Q: The target is a YraN family protein from Changpingibacter yushuensis: MTSKLDHIPAFPVNGSTHEIGAWGESLACKHLEARGFLILDRNWRTRYGELDVVAWSEPDATLIAVEVKTRREGGQVPAVLAISRQKVSRLRSMLGQWLAVHEVRSSALRVDLVAVTVNDAAGWYLEHIEAIA

The starting antibody Fv, with its heavy chain (HC) and light chain (LC) each numbered sequentially, is: VH: EVQLQESGPSLVKPSQTLSLTCSVTGDSVDELRWSWIRKFPGNKLEYMGYIDYEADTYYHPSLKSRISITRDTSKNQYYLQLNSVTTEDTATYYCARLGLNYWGQGTSVTVSS VL: DIVLTQSPATLSVTPGDSVSLSCRASQSVRHYLHWYQQKSHESPRLLIKYTPLLISGIPSRFSGSGSGTDFTLSINSVETEDFGMYFCQQSNEKPWTFGGGTKLEIK

Modelled complex:
């Protein structure tokens, strides 16, 4: 599930956890755009939580919450296995709140995961898992 | 139901400060993003700026030296101040919520000596 | 600043006609183009966001198309309540800017 992307932002080699997460989010957005998704919002926050990326699939009019997980290679738990059912349910609920506030007409709601793994040589691997809810 | 209502003077003299209030019901000004837009004679619209839920602001570059957007969460209001006005600031002023999906009715302001 | 040029400036039609309103950007705004309607003595009303996403409650006779620099708002079978001003607006790059408007009027 690795894609070829234009203008990949530089990896923050000595970056904090926050900086590495922001880099992974930018990479995820580049991936989504290359696959034809529209990025409607990023880091949408309310008192109830935060959505990393809100994306749109035009062919099927589907609104998508994309959770982005970034980690260094060699972690004990693969990023794709770290998301709980409770987190997924919350993300879907948050997406419904986003829709209610923005009032766009959509046919469906979906939650996706983008897992980004970075190795010591500043190489990376991206996995996009669609419709985890 | 979300409603926004502008209030303030309809006439301001050149070099004075224009002060407008947006009163919000049905939603909270400490959530989301709250904007000011103006419409000049001749139907030209200008996005002036916003204040968001963290009280961070954005201002149009041409206005940055003389604009201020603030809020009072206890009154559920947010405000526009525009300093050193000229006749070119004559416009209808609107407040609006996030993505411009809810607008106030607009308030007409004339700058004239 | 990104300049949005709307054409025609005025469009005179009879109810039942189908129309297309143009908005052209001076540089790409990708899909971050939005459409508003403003009737006399009313505030603007959002019709379409992130072309082509229709807002809830807006009749399906309205549609948006285009990307990059060339955008179209289409109204299939104009109704009497549709007459008024139409504005495009971009949010791809600050400062966010509006087009000059198209007046849709009864013939």
């Amino acid at each position: 599930m690795t894609s070829k992307l234009d203008h990949i932002p530089a990896f923050p080699v000595n970056g904090s956890t926050h900086e590495i997460g922001a880099w992974g989010e930018s990479l995820a957005c580049k991936h989504l755009e290359a696959r034809g998704f529209l990025i409607l919002d990023r880091n949408w926050r309310t008192r109830y939580g935060e959505l990393d990326v809100v994306a749109w699939s035009e062919p099927d009019a589907t609104l998508i919450a994309v959770e982005v997980k970034t980690r260094r290679e060699g972690g004990q738990v693969p990023a794709v296995l770290a998301i709980s059912r409770q987190k997924v349910s919350r993300l879907r609920s948050m997406l419904g709140q986003w829709l209610a506030v923005h009032e766009v007409r959509s046919s469906a709601l979906r939650v996706d995961l983008v897992a980004v793994t970075v190795n010591d040589a500043a190489g990376w691997y991206l996995e996009h898992i669609e419709a985890i809810a | 139901e979300v409603q926004l209502q502008e209030s303030g003077p309809s006439l301001v003299k050149p070099s004075q400060t224009l002060s407008l209030t947006c009163s919000v019901t049905g939603d909270s000004v400490d959530e989301l993003r709250w904007s000011w837009i103006r419409k000049f004679p001749g139907n030209k619209l200008e996005y002036m700026g916003y204040i968001d839920y963290e009280a961070d602001t954005y201002y149009h570059p041409s206005l940055k030296s003389r604009i201020s957007i603030t809020r009072d969460t206890s009154k559920n209001q947010y405000y526009l101040q525009l300093n050193s006005v000229t006749t070119e600031d004559t416009a209808t002023y609107y407040c609006a919520r996030l993505g411009l999906n809810y607008w106030g009715q607009g308030t007409s302001v004339t700058v004239s000596s | 600043d990104i300049v949005l040029t709307q054409s025609p400036a005025t469009l005179s039609v009879t109810p039942g006609d189908s129309v297309s309103l143009s908005c052209r950007a001076s540089q790409s705004v990708r899909h971050y183009l939005h459409w508003y309607q403003q009737k006399s003595h009313e505030s603007p009303r959002l019709l379409i966001k992130y072309t082509p996403l229709l807002i809830s409650g807006i009749p399906s006779r309205f549609s948006g198309s285009g990307s990059g620099t060339d955008f179209t708002l289409s109204i299939n079978s104009v109704e009497t309540e549709d007459f008024g001003m139409y504005f495009c607006q971009q949010s791809n790059e600050k400062p966010w800017t509006f087009g000059g408007g198209t007046k849709l009027e009864i013939k």

A: Every structure and every effect on binding here is a computational prediction, not a measurement.

Q: The first step is LC I55L. Is it better, worse or the same for binding?

A: Far better, by prediction. In CDR-L2, LC I55 rests against the target's V104, whereas leucine only grazes the target's stretch from H102 to R105. HC L98 also picks up contact with the target's V101. Moving the branch point away from the backbone may help the loop settle, but the contacts do not explain so large a gain. This becomes the best design so far.

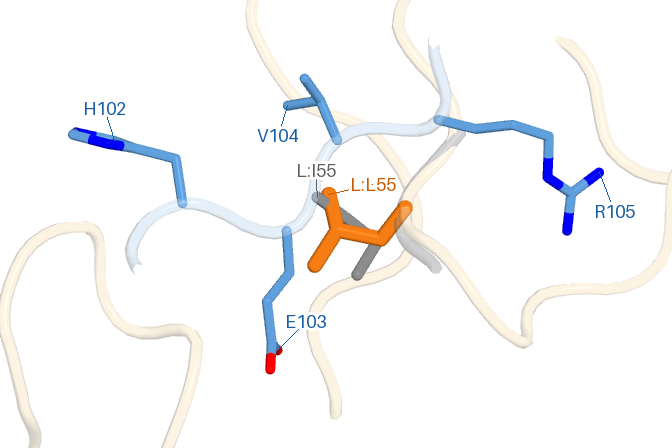
LC I55L beside target H102, E103, V104 and R105, with the old side chain gray, the new one orange and target residues blue. Dashes in these pictures mark polar contacts in a single prediction; some don't hold up in repeat predictions, and the text doesn't count them.

Q: Relative to that design, is LC Y50K a tighter or a looser binder?

A: Much looser, as modelled. This CDR-L2 tyrosine lies against target L40, in a strand, and hydrogen-bonds to its backbone. Lysine yields no reliable pose, probably because a flexible, charged chain is a poor substitute for a ring on a hydrophobic surface. Tyrosine stays.

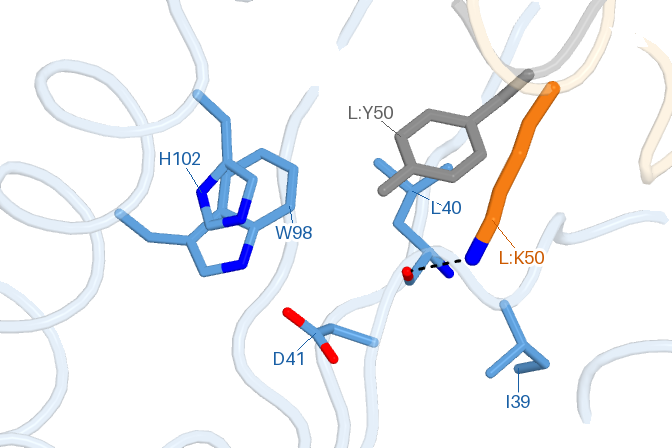
LC Y50K with target I39, L40, D41, W98 and H102.

Q: Were the binder to carry HC R97V, how would it fare?

A: It is predicted to fare far worse than the best design so far. From CDR-H3, the arginine hydrogen-bonds to the backbone of V101, in a target helix. Valine is short and has no side-chain donor, which may be why the complex cannot be placed with confidence. The mutation is dropped.

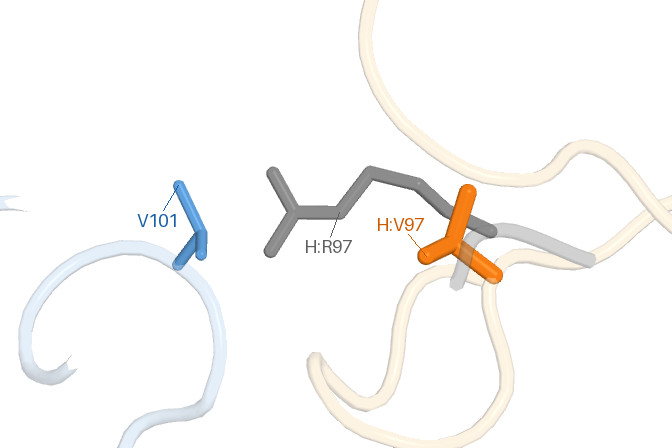
HC R97V laid onto the earlier design's pose, with target V101.

Q: Does LC Y50G leave the target bound more firmly?

A: No, far less firmly in the prediction, and the pose is uncertain. Glycine removes the ring that covers target L40 and the hydroxyl that reaches its backbone. Since it adds no charge, this suggests that losing tyrosine is costly in itself. LC Y50 is kept.

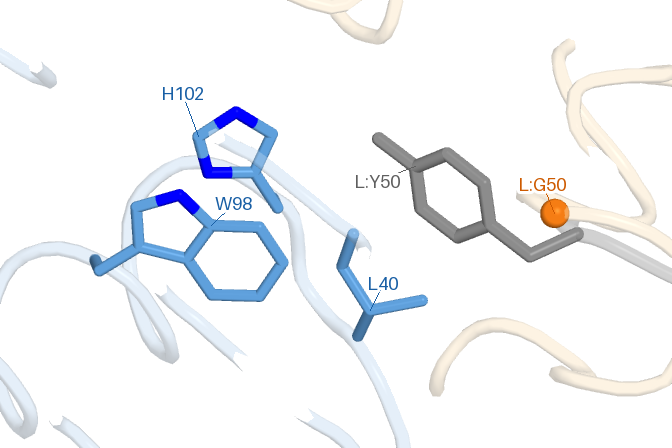
LC Y50G with target L40, W98 and H102.

Q: Say we combine HC N101G and LC S56R. Gain, loss or no real change?

A: A large predicted loss, so neither is kept. In CDR-H3, glycine gives up the asparagine's hydrogen bond to the backbone of target V101 and makes no lasting contact. In CDR-L2, arginine preserves the serine's backbone pairing with target E103 and leans on E103 and R105, but loses the hydroxyl's bond to the E103 backbone. A floppier CDR-H3 or a positive charge beside target R105 could be responsible; this step cannot separate them.

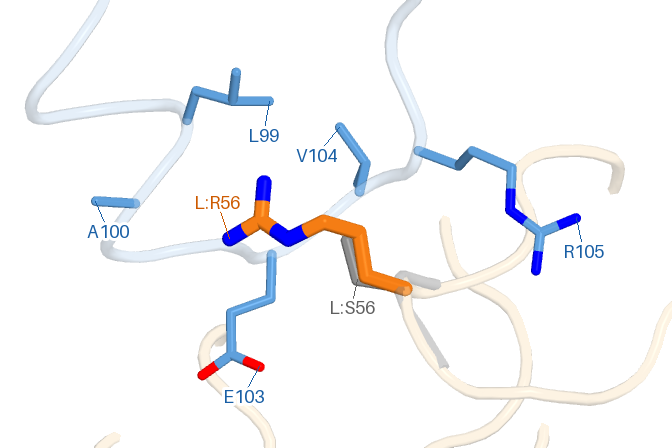
LC S56R with target L99, A100, E103, V104 and R105.

Q: Is LC S56P better, worse or the same?

A: Far worse, as computed, with no dependable pose. Serine bonds to the backbone of target E103 through both its main chain and its side chain. Proline has neither an amide hydrogen nor a hydroxyl, and it constrains the loop, so it probably disrupts that pairing. Serine remains.

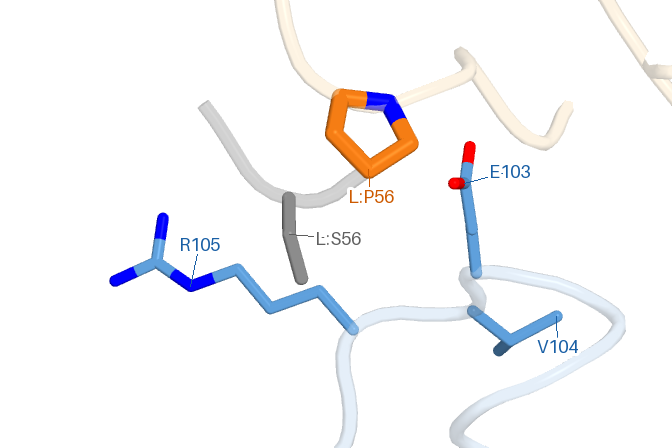
LC S56P with target E103, V104 and R105.

Q: Do HC Y53N and LC L53N together make a tighter or a looser binder?

A: A much looser one is predicted, and its position on the target is unresolved. HC Y53, in CDR-H2, lies along target R45, while LC L53, in CDR-L2, sits in a hydrophobic patch of target L40, W56 and V104. Small, polar asparagine would be expected to cover either surface poorly, though the blame cannot be divided. Both are discarded.

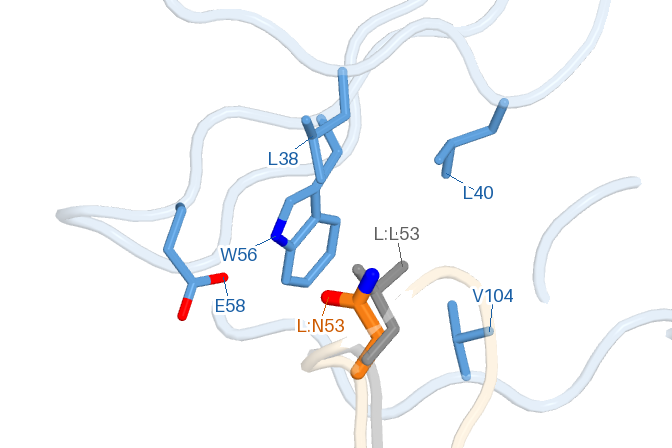
LC L53N laid onto the earlier design's pose, with target L38, L40, W56, E58 and V104.

Q: How would the binder fare with LC K49R?

A: Likely far worse, according to the model, which finds no trustworthy pose. This framework lysine only brushes target H102 and V104, so its contacts do not account for the drop. Arginine retains the charge, but its broader tip may not fit. Lysine stays.

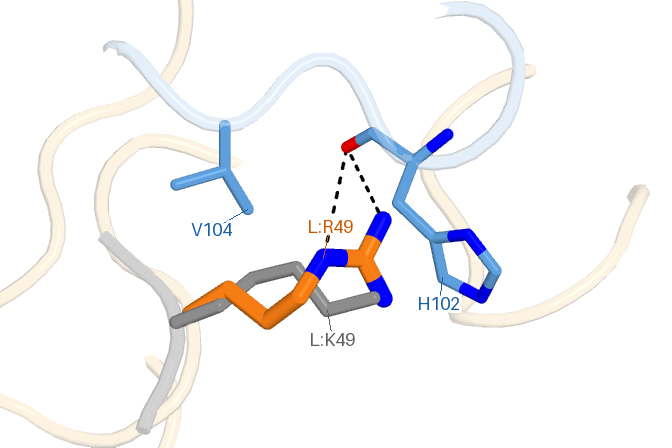
LC K49R with target H102 and V104.

Q: Does HC R97H hold the target more firmly?

A: No, it is modelled to hold far less firmly. Histidine loses the bond to the backbone of target V101 and finds no steady partner. New contacts appear elsewhere: HC L32 meets target W44, HC Y53 hydrogen-bonds to target R45, and HC N101 bonds to the backbone of target H102. They do not compensate. As with valine, arginine's reach and charge seem to be what is missing, so it is retained.

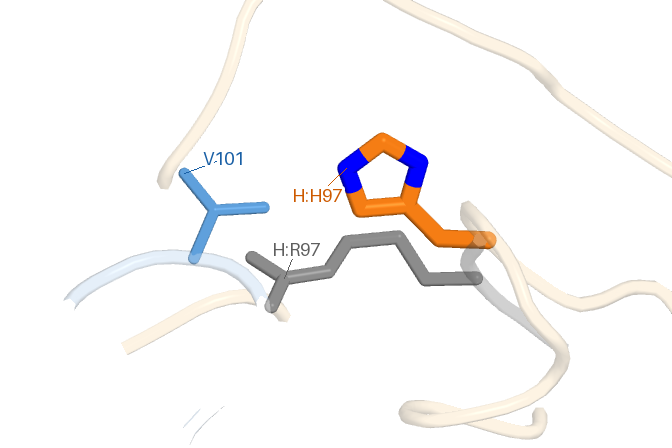
HC R97H with target V101.

Q: Say we introduce HC R97A and LC L55A. Gain, loss or no real change?

A: A large computed loss, without a convincing pose. Alanine cannot make the HC arginine's bond to the target V101 backbone, and at LC 55 it shortens the leucine that skims target H102 to R105. The other HC R97 mutations suggest that this loss alone could suffice, so we learn little about LC L55A. Neither goes forward.

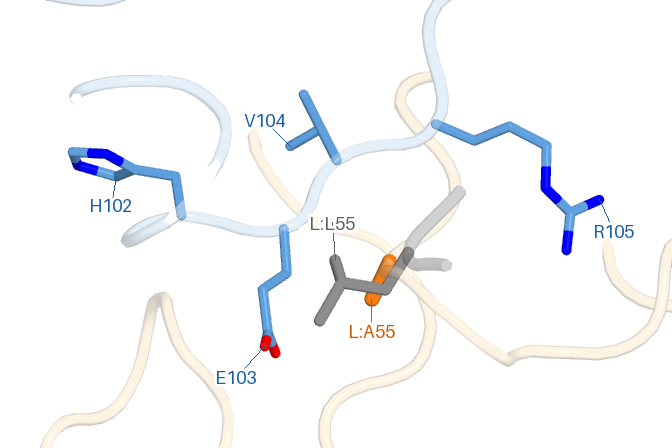
LC L55A laid onto the earlier design's pose, with target H102, E103, V104 and R105.

Q: Is LC H31M with LC L54Q better, worse or the same?

A: Far worse, by prediction. In CDR-L1, histidine touches target L38 and I39 and hydrogen-bonds to the I39 backbone; methionine keeps only the L38 contact. In CDR-L2, glutamine maintains the backbone pairing with target R105 but trades leucine's packing on it for a hydrogen bond. LC L55 gains contact with target V104 and R105, and HC Y53 bonds to target R45, to no avail. Either the missing I39 bond or the lost nonpolar contact could matter, and both mutations are set aside.

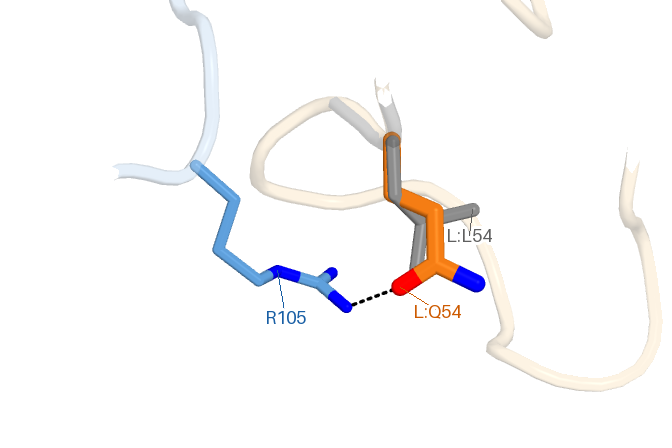
LC L54Q with target R105.

Q: Is HC Y102K plus LC L54I tighter or looser?

A: Neither; predicted affinity is about the same. In CDR-H3, tyrosine's packing and hydrogen bond with target E103 give way to a lysine salt bridge, and HC N101 also bonds to E103. At LC 54, isoleucine reproduces leucine's packing and backbone pairing with target R105. Each plausibly does its predecessor's job, although opposing effects could cancel. The best design so far, with LC I55L alone, stands.

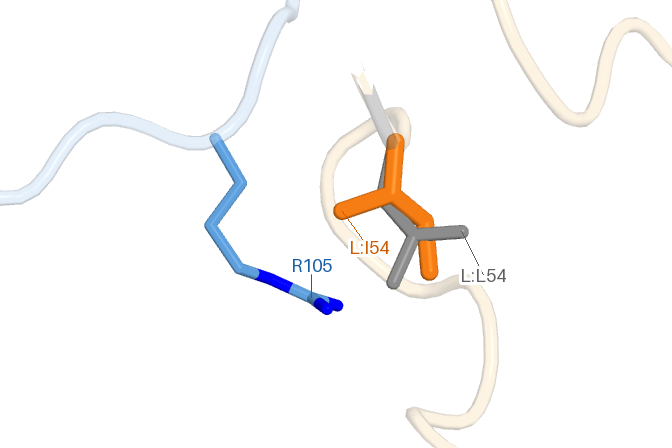
LC L54I with target R105.

Q: Were the binder to carry HC Y53F and HC N101A, how would it fare?

A: Likely better, the model says. Where tyrosine lies on target R45, phenylalanine spreads across R45, T46 and R47. Nearby, the HC D30 backbone bonds to target R47, and HC E31 bonds to target Y48. Alanine gives up the asparagine's bond to the target V101 backbone and only grazes V101 and E103. HC R97 shifts its backbone partner from target V101 to A100, while HC L98 leaves target H102 and LC H31 stops packing on target I39.

The ring's broader contact may help, but neither mutation is tested alone. The asparagine's bond does appear dispensable here, so its absence is an incomplete explanation for the earlier result with HC N101G. Both mutations join the best design so far.

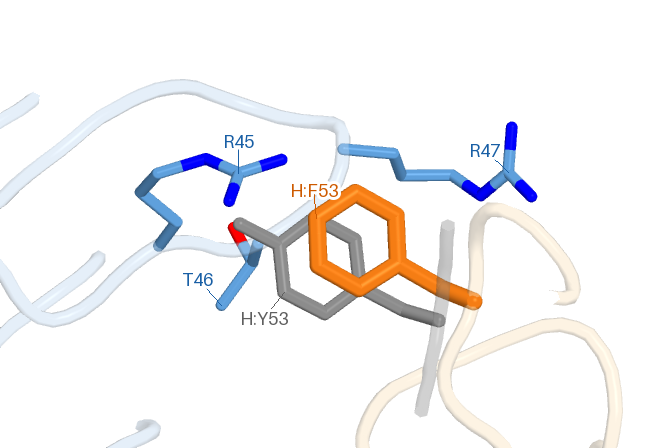
HC Y53F with target R45, T46 and R47, the old binder laid onto the new pose.

Q: Does adding HC L98E leave the target bound more firmly?

A: Yes, more firmly in the prediction. By now this CDR-H3 leucine makes only glancing contact with target V101. Glutamate packs against V101 and hydrogen-bonds to target W44, and HC A101 settles onto target E103. Its methylenes probably supply nonpolar contact while its carboxylate accepts a bond from the indole NH. It is carried forward.

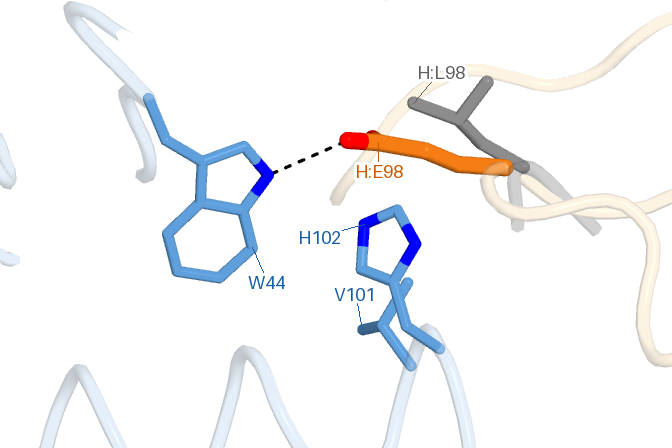
HC L98E with target W44, V101 and H102.

Q: Say we add HC R33E and HC A101N. Gain, loss or no real change?

A: No real change is predicted. HC 33, in CDR-H1, has no steady target contact with either charge. The restored asparagine replaces alanine's packing on target E103 with hydrogen bonds to E103 and the V101 backbone. HC E98 engages target H102, and HC R97 rests on target V101. However, HC R97 loses its bond to target A100, LC K49 loses one to target H102, and LC Y32 leaves target L40. It looks like an even exchange, and neither mutation is adopted.

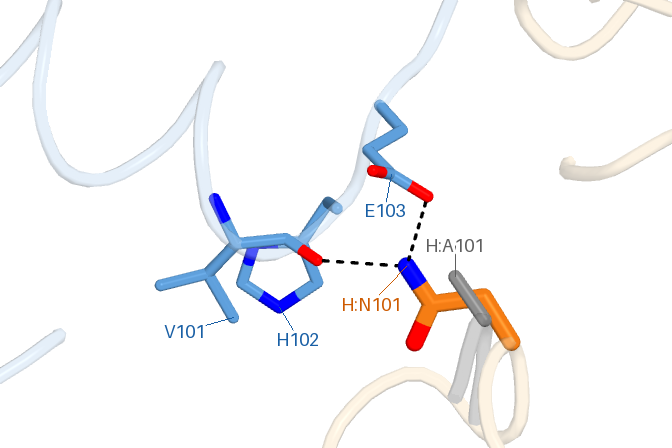
HC A101N with target V101, H102 and E103.

Q: Is HC L32Y with LC H31Y better, worse or the same?

A: About the same, as computed. In CDR-H1, tyrosine keeps leucine's contact with target V101, extends to W44 and Q97, and hydrogen-bonds to Q97. The LC tyrosine preserves histidine's contact with target L38 and its bond to the I39 backbone, adding packing on I39 and a bond to target E33. HC R97 and HC E98 again gain contact with target V101 and H102, respectively, but LC Y32 leaves target L40, and LC K49 lets go of target H102 and V104. The larger rings may displace as much as they add, so neither is kept.

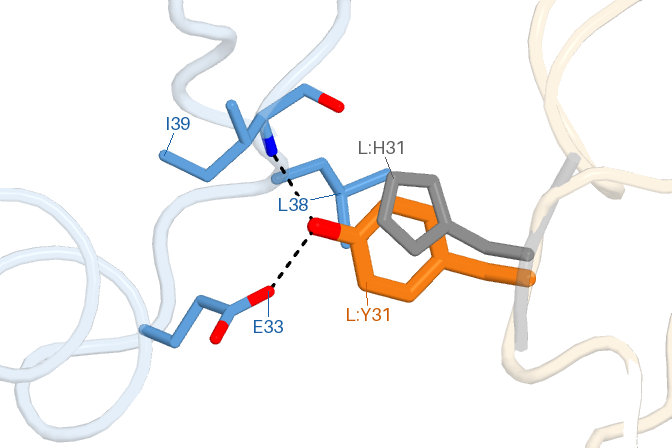
LC H31Y with target E33, L38 and I39.

Q: Which design is best overall?

A: The one with LC I55L, HC Y53F, HC N101A and HC L98E, which has a confidently modelled interface and is predicted to bind far better than the start. Its sequence is: VH: EVQLQESGPSLVKPSQTLSLTCSVTGDSVDELRWSWIRKFPGNKLEYMGYIDFEADTYYHPSLKSRISITRDTSKNQYYLQLNSVTTEDTATYYCAREGLAYWGQGTSVTVSS VL: DIVLTQSPATLSVTPGDSVSLSCRASQSVRHYLHWYQQKSHESPRLLIKYTPLLLSGIPSRFSGSGSGTDFTLSINSVETEDFGMYFCQQSNEKPWTFGGGTKLEIK

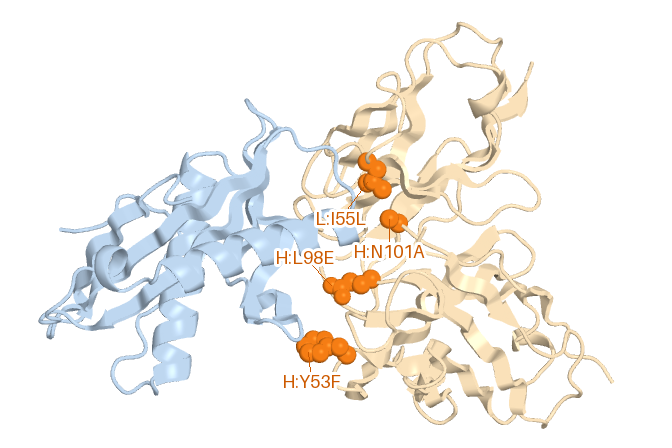
The whole final complex, with the target pale blue, the binder pale orange and side chains that differ from the start as orange spheres.

Q: What does this target want from a binder?

A: The predictions favor nonpolar cover for target L40, W56, W98 and V104, supplied by the ring of LC Y50 and by LC L53. Along the target's E103 to R105 loop, they favor backbone hydrogen bonds from LC 54, 56 and 58, with leucine or isoleucine at LC 54, leucine at LC 55 and serine at LC 56. Histidine or tyrosine at LC 31 can bond to the target I39 backbone.

On the HC, they favor R97 reaching the target backbone at A100 or V101, and E98 bonding to target W44. An aromatic at HC 53 lies along target R45 to R47, flanked by salt bridges from HC E54 and HC D30. HC 32, 33 and 102 appear more forgiving, and HC 101 accepts alanine or asparagine, though all that evidence comes from paired mutations.

The predictions argue against replacing HC R97 or LC Y50, putting proline at LC 56, or enlarging LC K49 to arginine. Less certainly, they disfavor polar residues at LC 53 and 54, asparagine at HC 53, methionine at LC 31 and glycine at HC 101.